The target is cytochrome c biogenesis protein CcdA, or possibly one domain of it. A nanobody is modelled against a site that spans helices, strands and loops.

Target sequence: MTEYIQVITTVEKKADAEKIAKTLVEKRIAACVQILGPVTSLFQWEGKLDTAQEYLCLIKSRDDLFSELETAIKNMHPYEVPEILGTPITRTGNDYLNWLAAELKA

Starting nanobody: QLQLVESGGGLVQAGGSLRLSCTASGSTNVMGWFRQGPGKEREFVASIQKGGVLTEYADSVKGRFTISRDNAKNTLYLQMNSLKSEDTAVYYCAAERNFRPGQEYVHWGKGTRVTVSS

The predicted pose of the binder on its target:
Amino acid sequence: MTEYIQVITTVEKKADAEKIAKTLVEKRIAACVQILGPVTSLFQWEGKLDTAQEYLCLIKSRDDLFSELETAIKNMHPYEVPEILGTPITRTGNDYLNWLAAELKA
Amino acid sequence: QLQLVESGGGLVQAGGSLRLSCTASGSTNVMGWFRQGPGKEREFVASIQKGGVLTEYADSVKGRFTISRDNAKNTLYLQMNSLKSEDTAVYYCAAERNFRPGQEYVHWGKGTRVTVSS
């Protein structure tokens, strides 16, 4: 059973998100990348609550491509420890599923 | 401690070219060039992430300067073409330490002087 995933990564600059997205789609390890933002991120840093503006990449891919996605994102990401989260796509409309399968590399 | 050593500065005529190098004592993720002209604040020039895909340029140098790096040699480059007198500055190599959003250039070289004569 082929399983599809949405992978999330986050960067501070929109231009960086766009370059990462372009590379992943060109390599066919993502069928589509949606860039959402700006978002406000809240997190603890060095014992204090901190805030920043970021952009999310919502990456549509296949489960067996996750390791390749992680490697490519790490190689391009400006953070030393980037957010890279995979979430299984448990339900998909049939036409969209067929499109995902066709756009992702074998 | 990460050390950054710039080289390649010098005197060049307007319209000329110069290539700066910066050798790092270890690997880094994002590296960049900054410059400080006479009587001015230090300003960003260009940056490049280790994968080579993420690059950024100040508007004043777009199309004239090219940043690149050779990760095997831990060396950062700045090719400067079509130089103008306003490019006269001390050029500094810098490296980031980013574990979170917010750029923080925490390692700096001592700089290399570039003088552009008219």

Every structure and outcome here is computed, and none has been confirmed by experiment. Residues are numbered sequentially along each chain, not by an antibody scheme. Each trial makes two substitutions in the parent, meaning the best nanobody so far.

## Trial 1: Q49N and G51N

Binder Gln49 hydrogen-bonds to the backbone of target Asn75 and His77 and rests against Met76 and His77. Binder Gly51 shares a backbone hydrogen bond with target Asn75. Claim: the variant is a better predicted binder than the parent. Agree or disagree?

Result: Disagree; it is predicted to bind worse. Its placement is uncertain, but the shorter Asn49 may fit less snugly than glutamine.

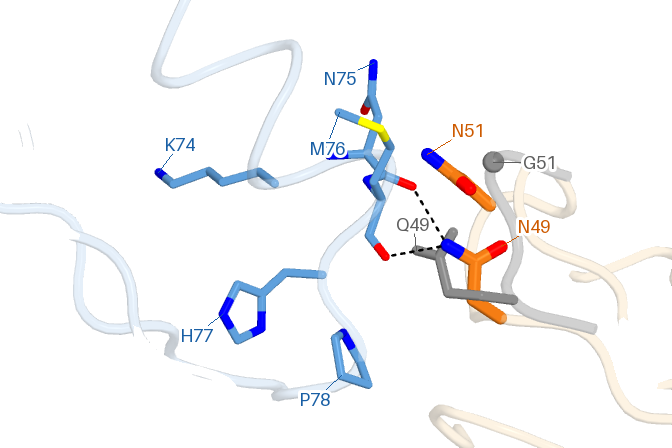
Q49N and G51N near target Asn75 and His77, with old side chains gray, new ones orange and target residues blue. Only one of the repeated predictions is pictured each time, with dashes for its possible hydrogen bonds; a bond that most other predictions lack is treated as absent in the text.

## Trial 2: N29D and P101T

Binder Asn29 hydrogen-bonds to the backbone of target His77 and Pro78. Binder Pro101 lies against target Phe43, Ala52, Glu54 and Tyr79. Is the variant predicted to bind less well than the parent?

Result: Yes, far less well. No reliable binding geometry emerges. Aspartate lacks asparagine's side-chain hydrogen-bond donor, which may matter beside backbone carbonyls.

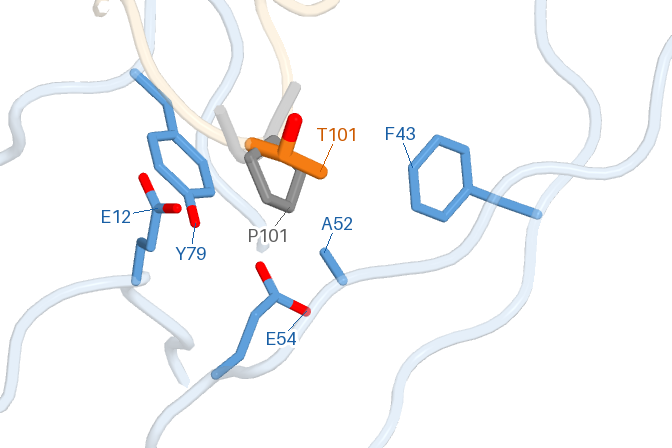
P101T near target Phe43, Glu54 and Tyr79.

## Trial 3: Q49D and V53I

Binder Gln49 bonds to the target backbone on either side of Met76, which binder Val53 also touches. Is the variant likely to gain or lose affinity?

Result: A large loss is predicted. The new contacts are unresolved, though Asp49 would give up both reach and a donor.

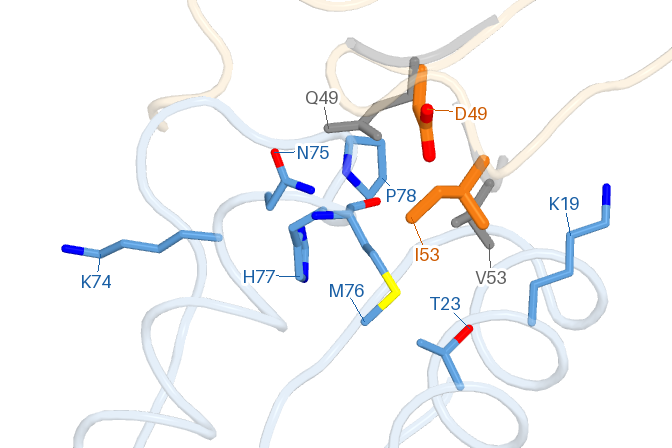
Q49D and V53I overlaid on the parent's pose, near target Lys19 and Met76.

## Trial 4: T55I and P101G

Binder Thr55 hydrogen-bonds through its backbone to target Lys19, and binder Pro101 sits by target Phe43 and Tyr79. Is the variant expected to outperform the parent at binding?

Result: Yes, and it becomes the parent. Ile55 keeps the bond, and Gly101's backbone bonds to target Tyr79, which binder Asn98 now touches. Binder Arg100 leaves target Trp45 and Asp50 for a salt bridge with Glu54, while binder Leu54 loses target Met76. Glycine's flexibility may let the loop resettle, though either substitution could be responsible.

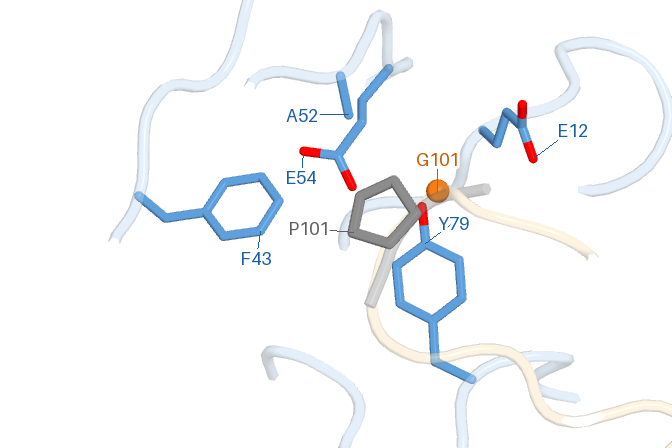
P101G near target Phe43, Glu54 and Tyr79.

## Trial 5: Q49N and G101N

Binder Gln49 grips target Asn75 through His77, and binder Gly101 bonds to target Tyr79. Claim: this variant is predicted to bind better than the parent. Agree or disagree?

Result: Disagree; predicted binding is far worse. Asn49 keeps the hydrogen bonds but loses the packing, and Asn101 bonds to target Asp50 instead. Binder Asn29 and Val53 gain contacts, but binder Gly51, Glu56 and Phe99 lose theirs with target Asn75, Lys13 and Glu80, respectively. The losses probably outweigh the gains.

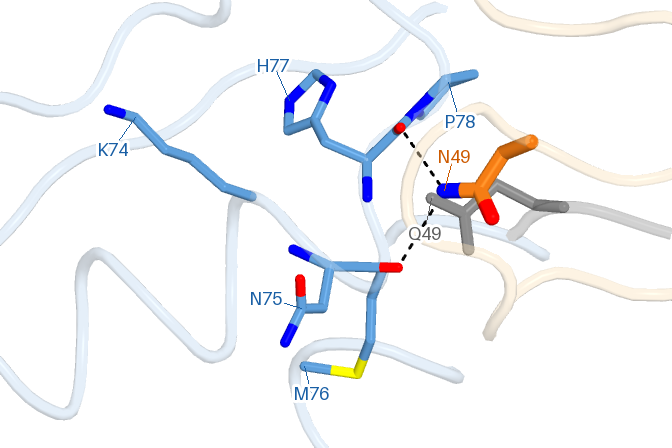
Q49N near target Asn75, Met76 and His77.

## Trial 6: N29W and V53D

Binder Asn29 bonds to target His77 and Pro78, and binder Val53 now touches target Lys19 and Met76. Is modelled binding weaker than the parent's?

Result: Yes, far weaker. The variant cannot be placed reliably. Tryptophan may crowd the target loop, and aspartate may suit Met76's nonpolar surface poorly.

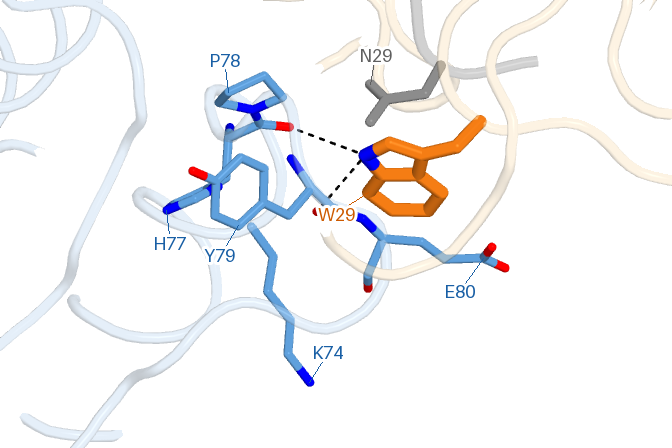
N29W near target His77 and Pro78.

## Trial 7: Q49D and I55T

Binder Gln49 bonds to target Asn75 and His77, and binder Ile55's backbone to target Lys19. Should affinity be expected to rise or fall?

Result: It is predicted to fall sharply, with no dependable pose. Thr55 made the same backbone bond earlier, so Asp49 seems the likelier cause.

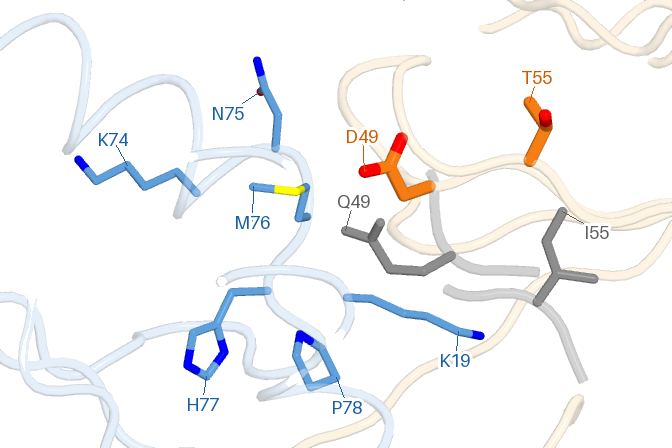
Q49D and I55T near target Lys19, Asn75 and His77.

## Trial 8: Q49R and G101R

Binder Gln49 nestles against target Met76 and His77, while binder Gly101 bonds to target Tyr79. Does the variant outperform the parent in predicted binding?

Result: No, it greatly underperforms. Its contacts are uncertain; long, charged arginines may not fit these positions.

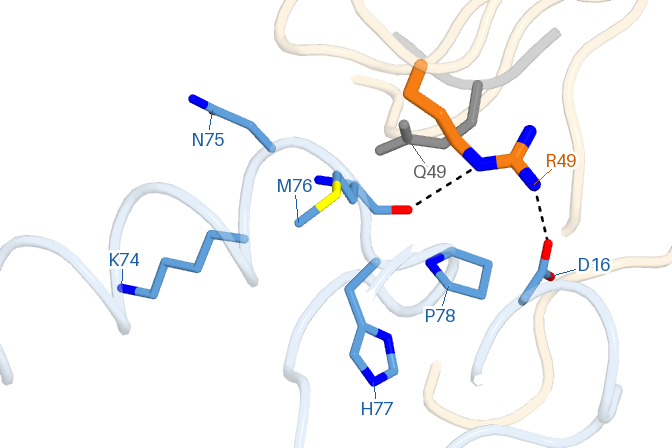
Q49R near target Asp16, Met76 and His77.

## Trial 9: I55Y and R97Y

Binder Ile55 bonds through its backbone to target Lys19, and binder Arg97 only grazes target Glu80. Claim: the variant has better modelled binding than the parent. Agree or disagree?

Result: Agree, and both substitutions carry forward. Tyr55 keeps the bond, Tyr97 rests on target Glu80, and binder Gln103 gains hydrogen bonds to target Trp45 and Asp50, also leaning on Trp45. The broader loop contact may explain the gain.

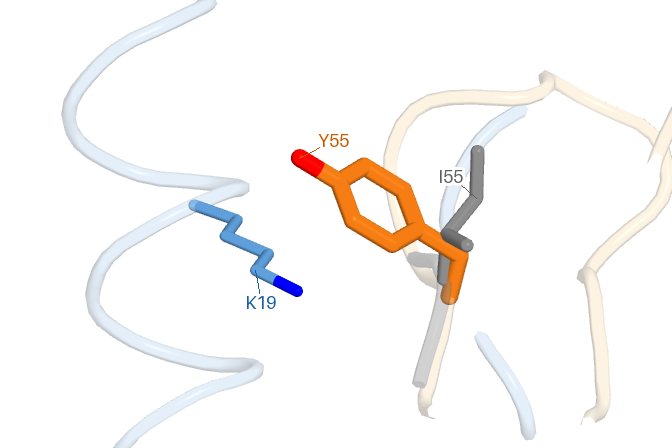
I55Y near target Lys19.

## Trial 10: V53E and G101W

Binder Val53 touches target Lys19 and Met76, while binder Gly101 now just brushes target Phe43, Ala52, Glu54 and Tyr79. Is the variant expected to bind less well than the parent?

Result: Yes, less well. Glu53 stays on target Met76 and gains a backbone bond to Lys19, while Trp101 lies against target Phe43. These contacts do not readily explain the decline.

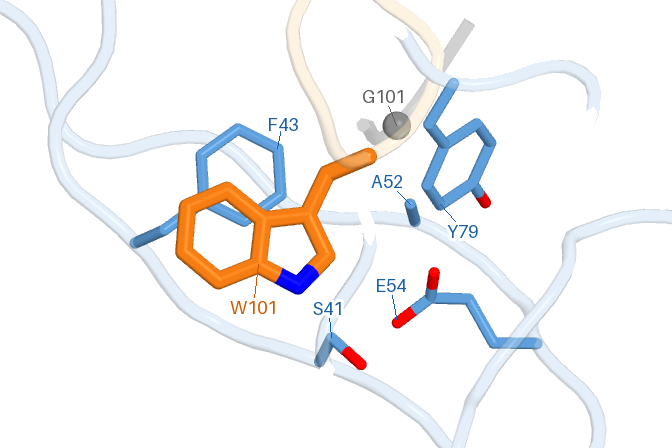
G101W near target Phe43 and Tyr79.

## Trial 11: N29G and Q49N

Binder Asn29 and Gln49 both hydrogen-bond to the target backbone around His77. Is a gain or loss of affinity likely?

Result: A large loss is predicted. The pose is unsettled, plausibly because one amide is removed and the other has less reach.

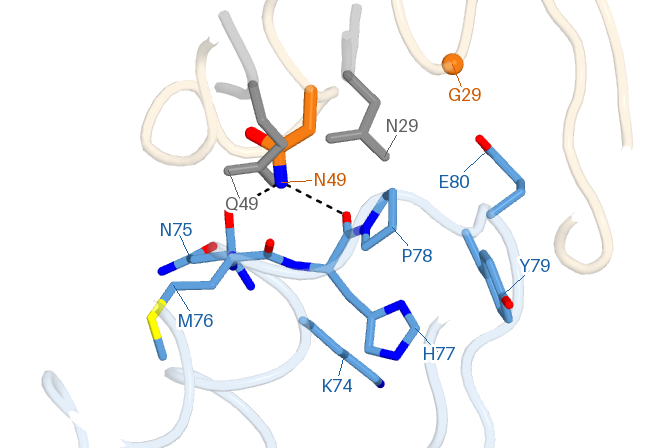
Q49N and N29G near target Asn75, His77 and Pro78.

## Trial 12: K50E and N98E

Binder Lys50 skims target Lys74 and Asn75, and binder Asn98 pairs backbones with target Glu80. Is the variant predicted to outperform the parent?

Result: No, it falls far behind. Its geometry is unreliable, but the added negative charge may repel target Glu80.

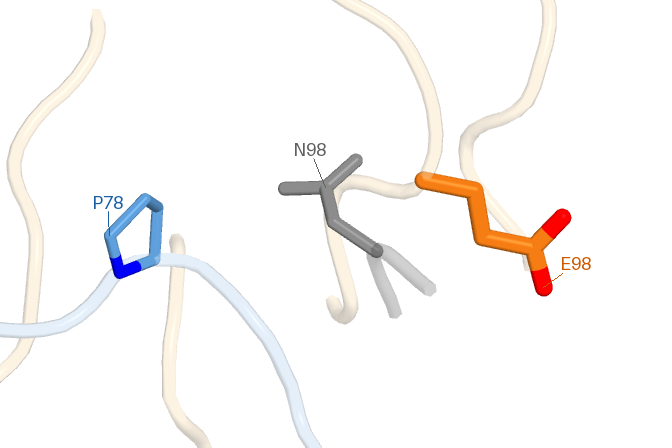
N98E overlaid on the parent's pose, near target Pro78.

## Trial 13: N29D and F99H

Binder Asn29 bonds to target His77 and Pro78, and binder Phe99 presses against target Trp45 and Glu80. Claim: the variant improves on the parent's predicted binding. Agree or disagree?

Result: Disagree; it is predicted to bind far worse. No trustworthy contacts emerge. Asp29 loses a donor, and the more polar histidine may cover target Trp45 less well.

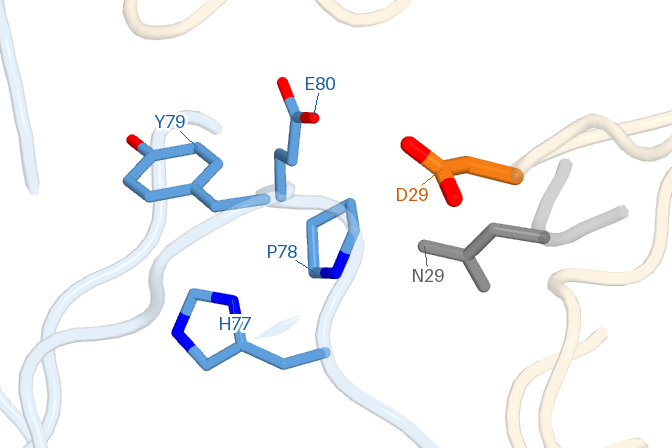
N29D near target His77, Pro78 and Glu80.

## Trial 14: L54K and N98V

Binder Leu54 lies against target Asp16, Lys19 and Pro78, and binder Asn98's backbone bonds to target Glu80. Is computed binding weaker than the parent's?

Result: Yes, much weaker, and the placement is doubtful. Lysine may repel target Lys19, and branched valine may distort the binder loop.

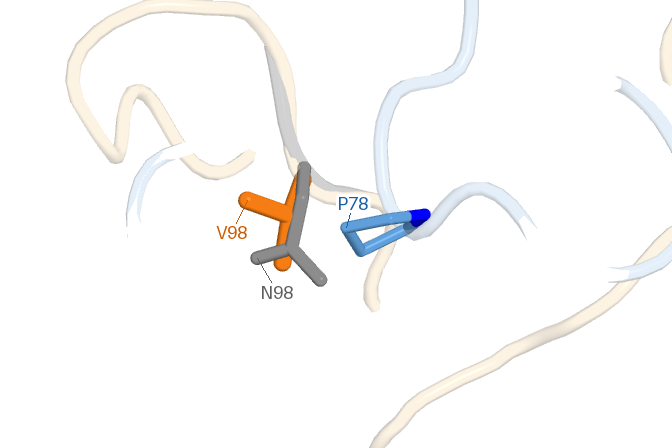
N98V near target Pro78.

## Trial 15: L54W and G101Y

Binder Leu54 touches target Asp16, Lys19 and Pro78, while binder Gly101 makes only glancing contact around target Phe43. Is affinity likely to be gained or lost?

Result: A steep loss is predicted. Crowding by the large rings is plausible, though no dependable pose shows it.

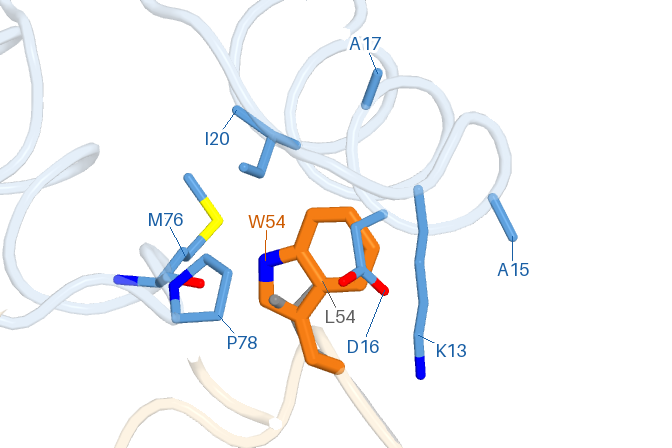
L54W overlaid on the parent's pose, near target Asp16, Ile20 and Pro78.

## Trial 16: Y97R and E104R

Binder Tyr97 rests on target Glu80, and binder Glu104 has no consistent target contact. Does the variant outperform the parent in modelled binding?

Result: Yes, and both substitutions are kept. Arg97 holds the Glu80 contact, and Arg104 forms a salt bridge with target Glu12. Binder Asn29 settles against target Pro78, and binder Gly102's backbone bonds to target Asp50. The charge reversal probably helps, though it is not tested alone.

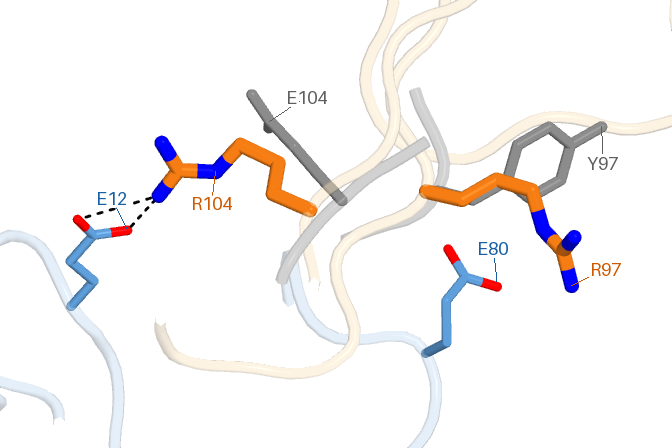
Y97R and E104R near target Glu12 and Glu80.

## What does this target want from a binder?

The best design is the trial 16 variant, predicted to bind far better than the start. Its net substitutions are T55Y, P101G and E104R.

Final nanobody: QLQLVESGGGLVQAGGSLRLSCTASGSTNVMGWFRQGPGKEREFVASIQKGGVLYEYADSVKGRFTISRDNAKNTLYLQMNSLKSEDTAVYYCAAERNFRGGQRYVHWGKGTRVTVSS

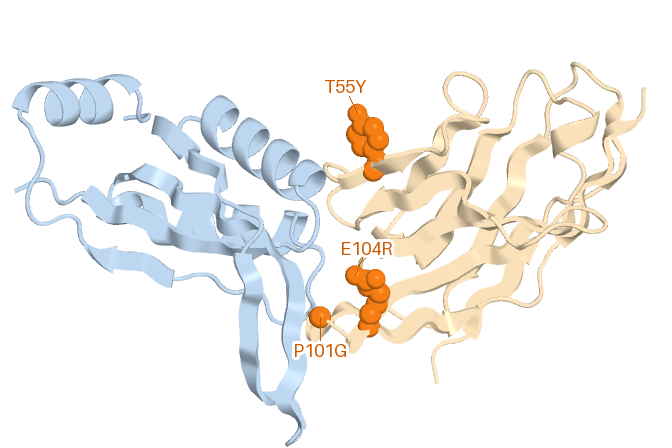
The final complex, with the target pale blue, the binder pale orange and side chains that differ from the start as orange spheres.

Because substitutions come in pairs, preferences at single positions are inferences. The predictions favor amides at binder Asn29 and Gln49 to bond with the target backbone from Asn75 to Pro78, with glutamine's full length at 49. Nearby, they favor small Gly51 and medium-sized hydrophobic Val53 and Leu54 in the binder. Binder position 55 bonds through its backbone whether it holds threonine, isoleucine or tyrosine, and binder Glu56 pairs with target Lys13.

In the binder's long loop, the predictions favor Asn98 beside target Glu80, aromatic Phe99 and polar Gln103 against target Trp45, and glycine at 101. Positive charge suits the acidic surface there: binder Arg100 pairs with target Glu54 and Glu83, and binder Arg104 with target Glu12.

The predictions disfavor replacing binder Asn29 or Gln49, placing acids at 29, 49, 50, 53 or 98, adding charge or bulk at 54, and putting a side chain back at 101.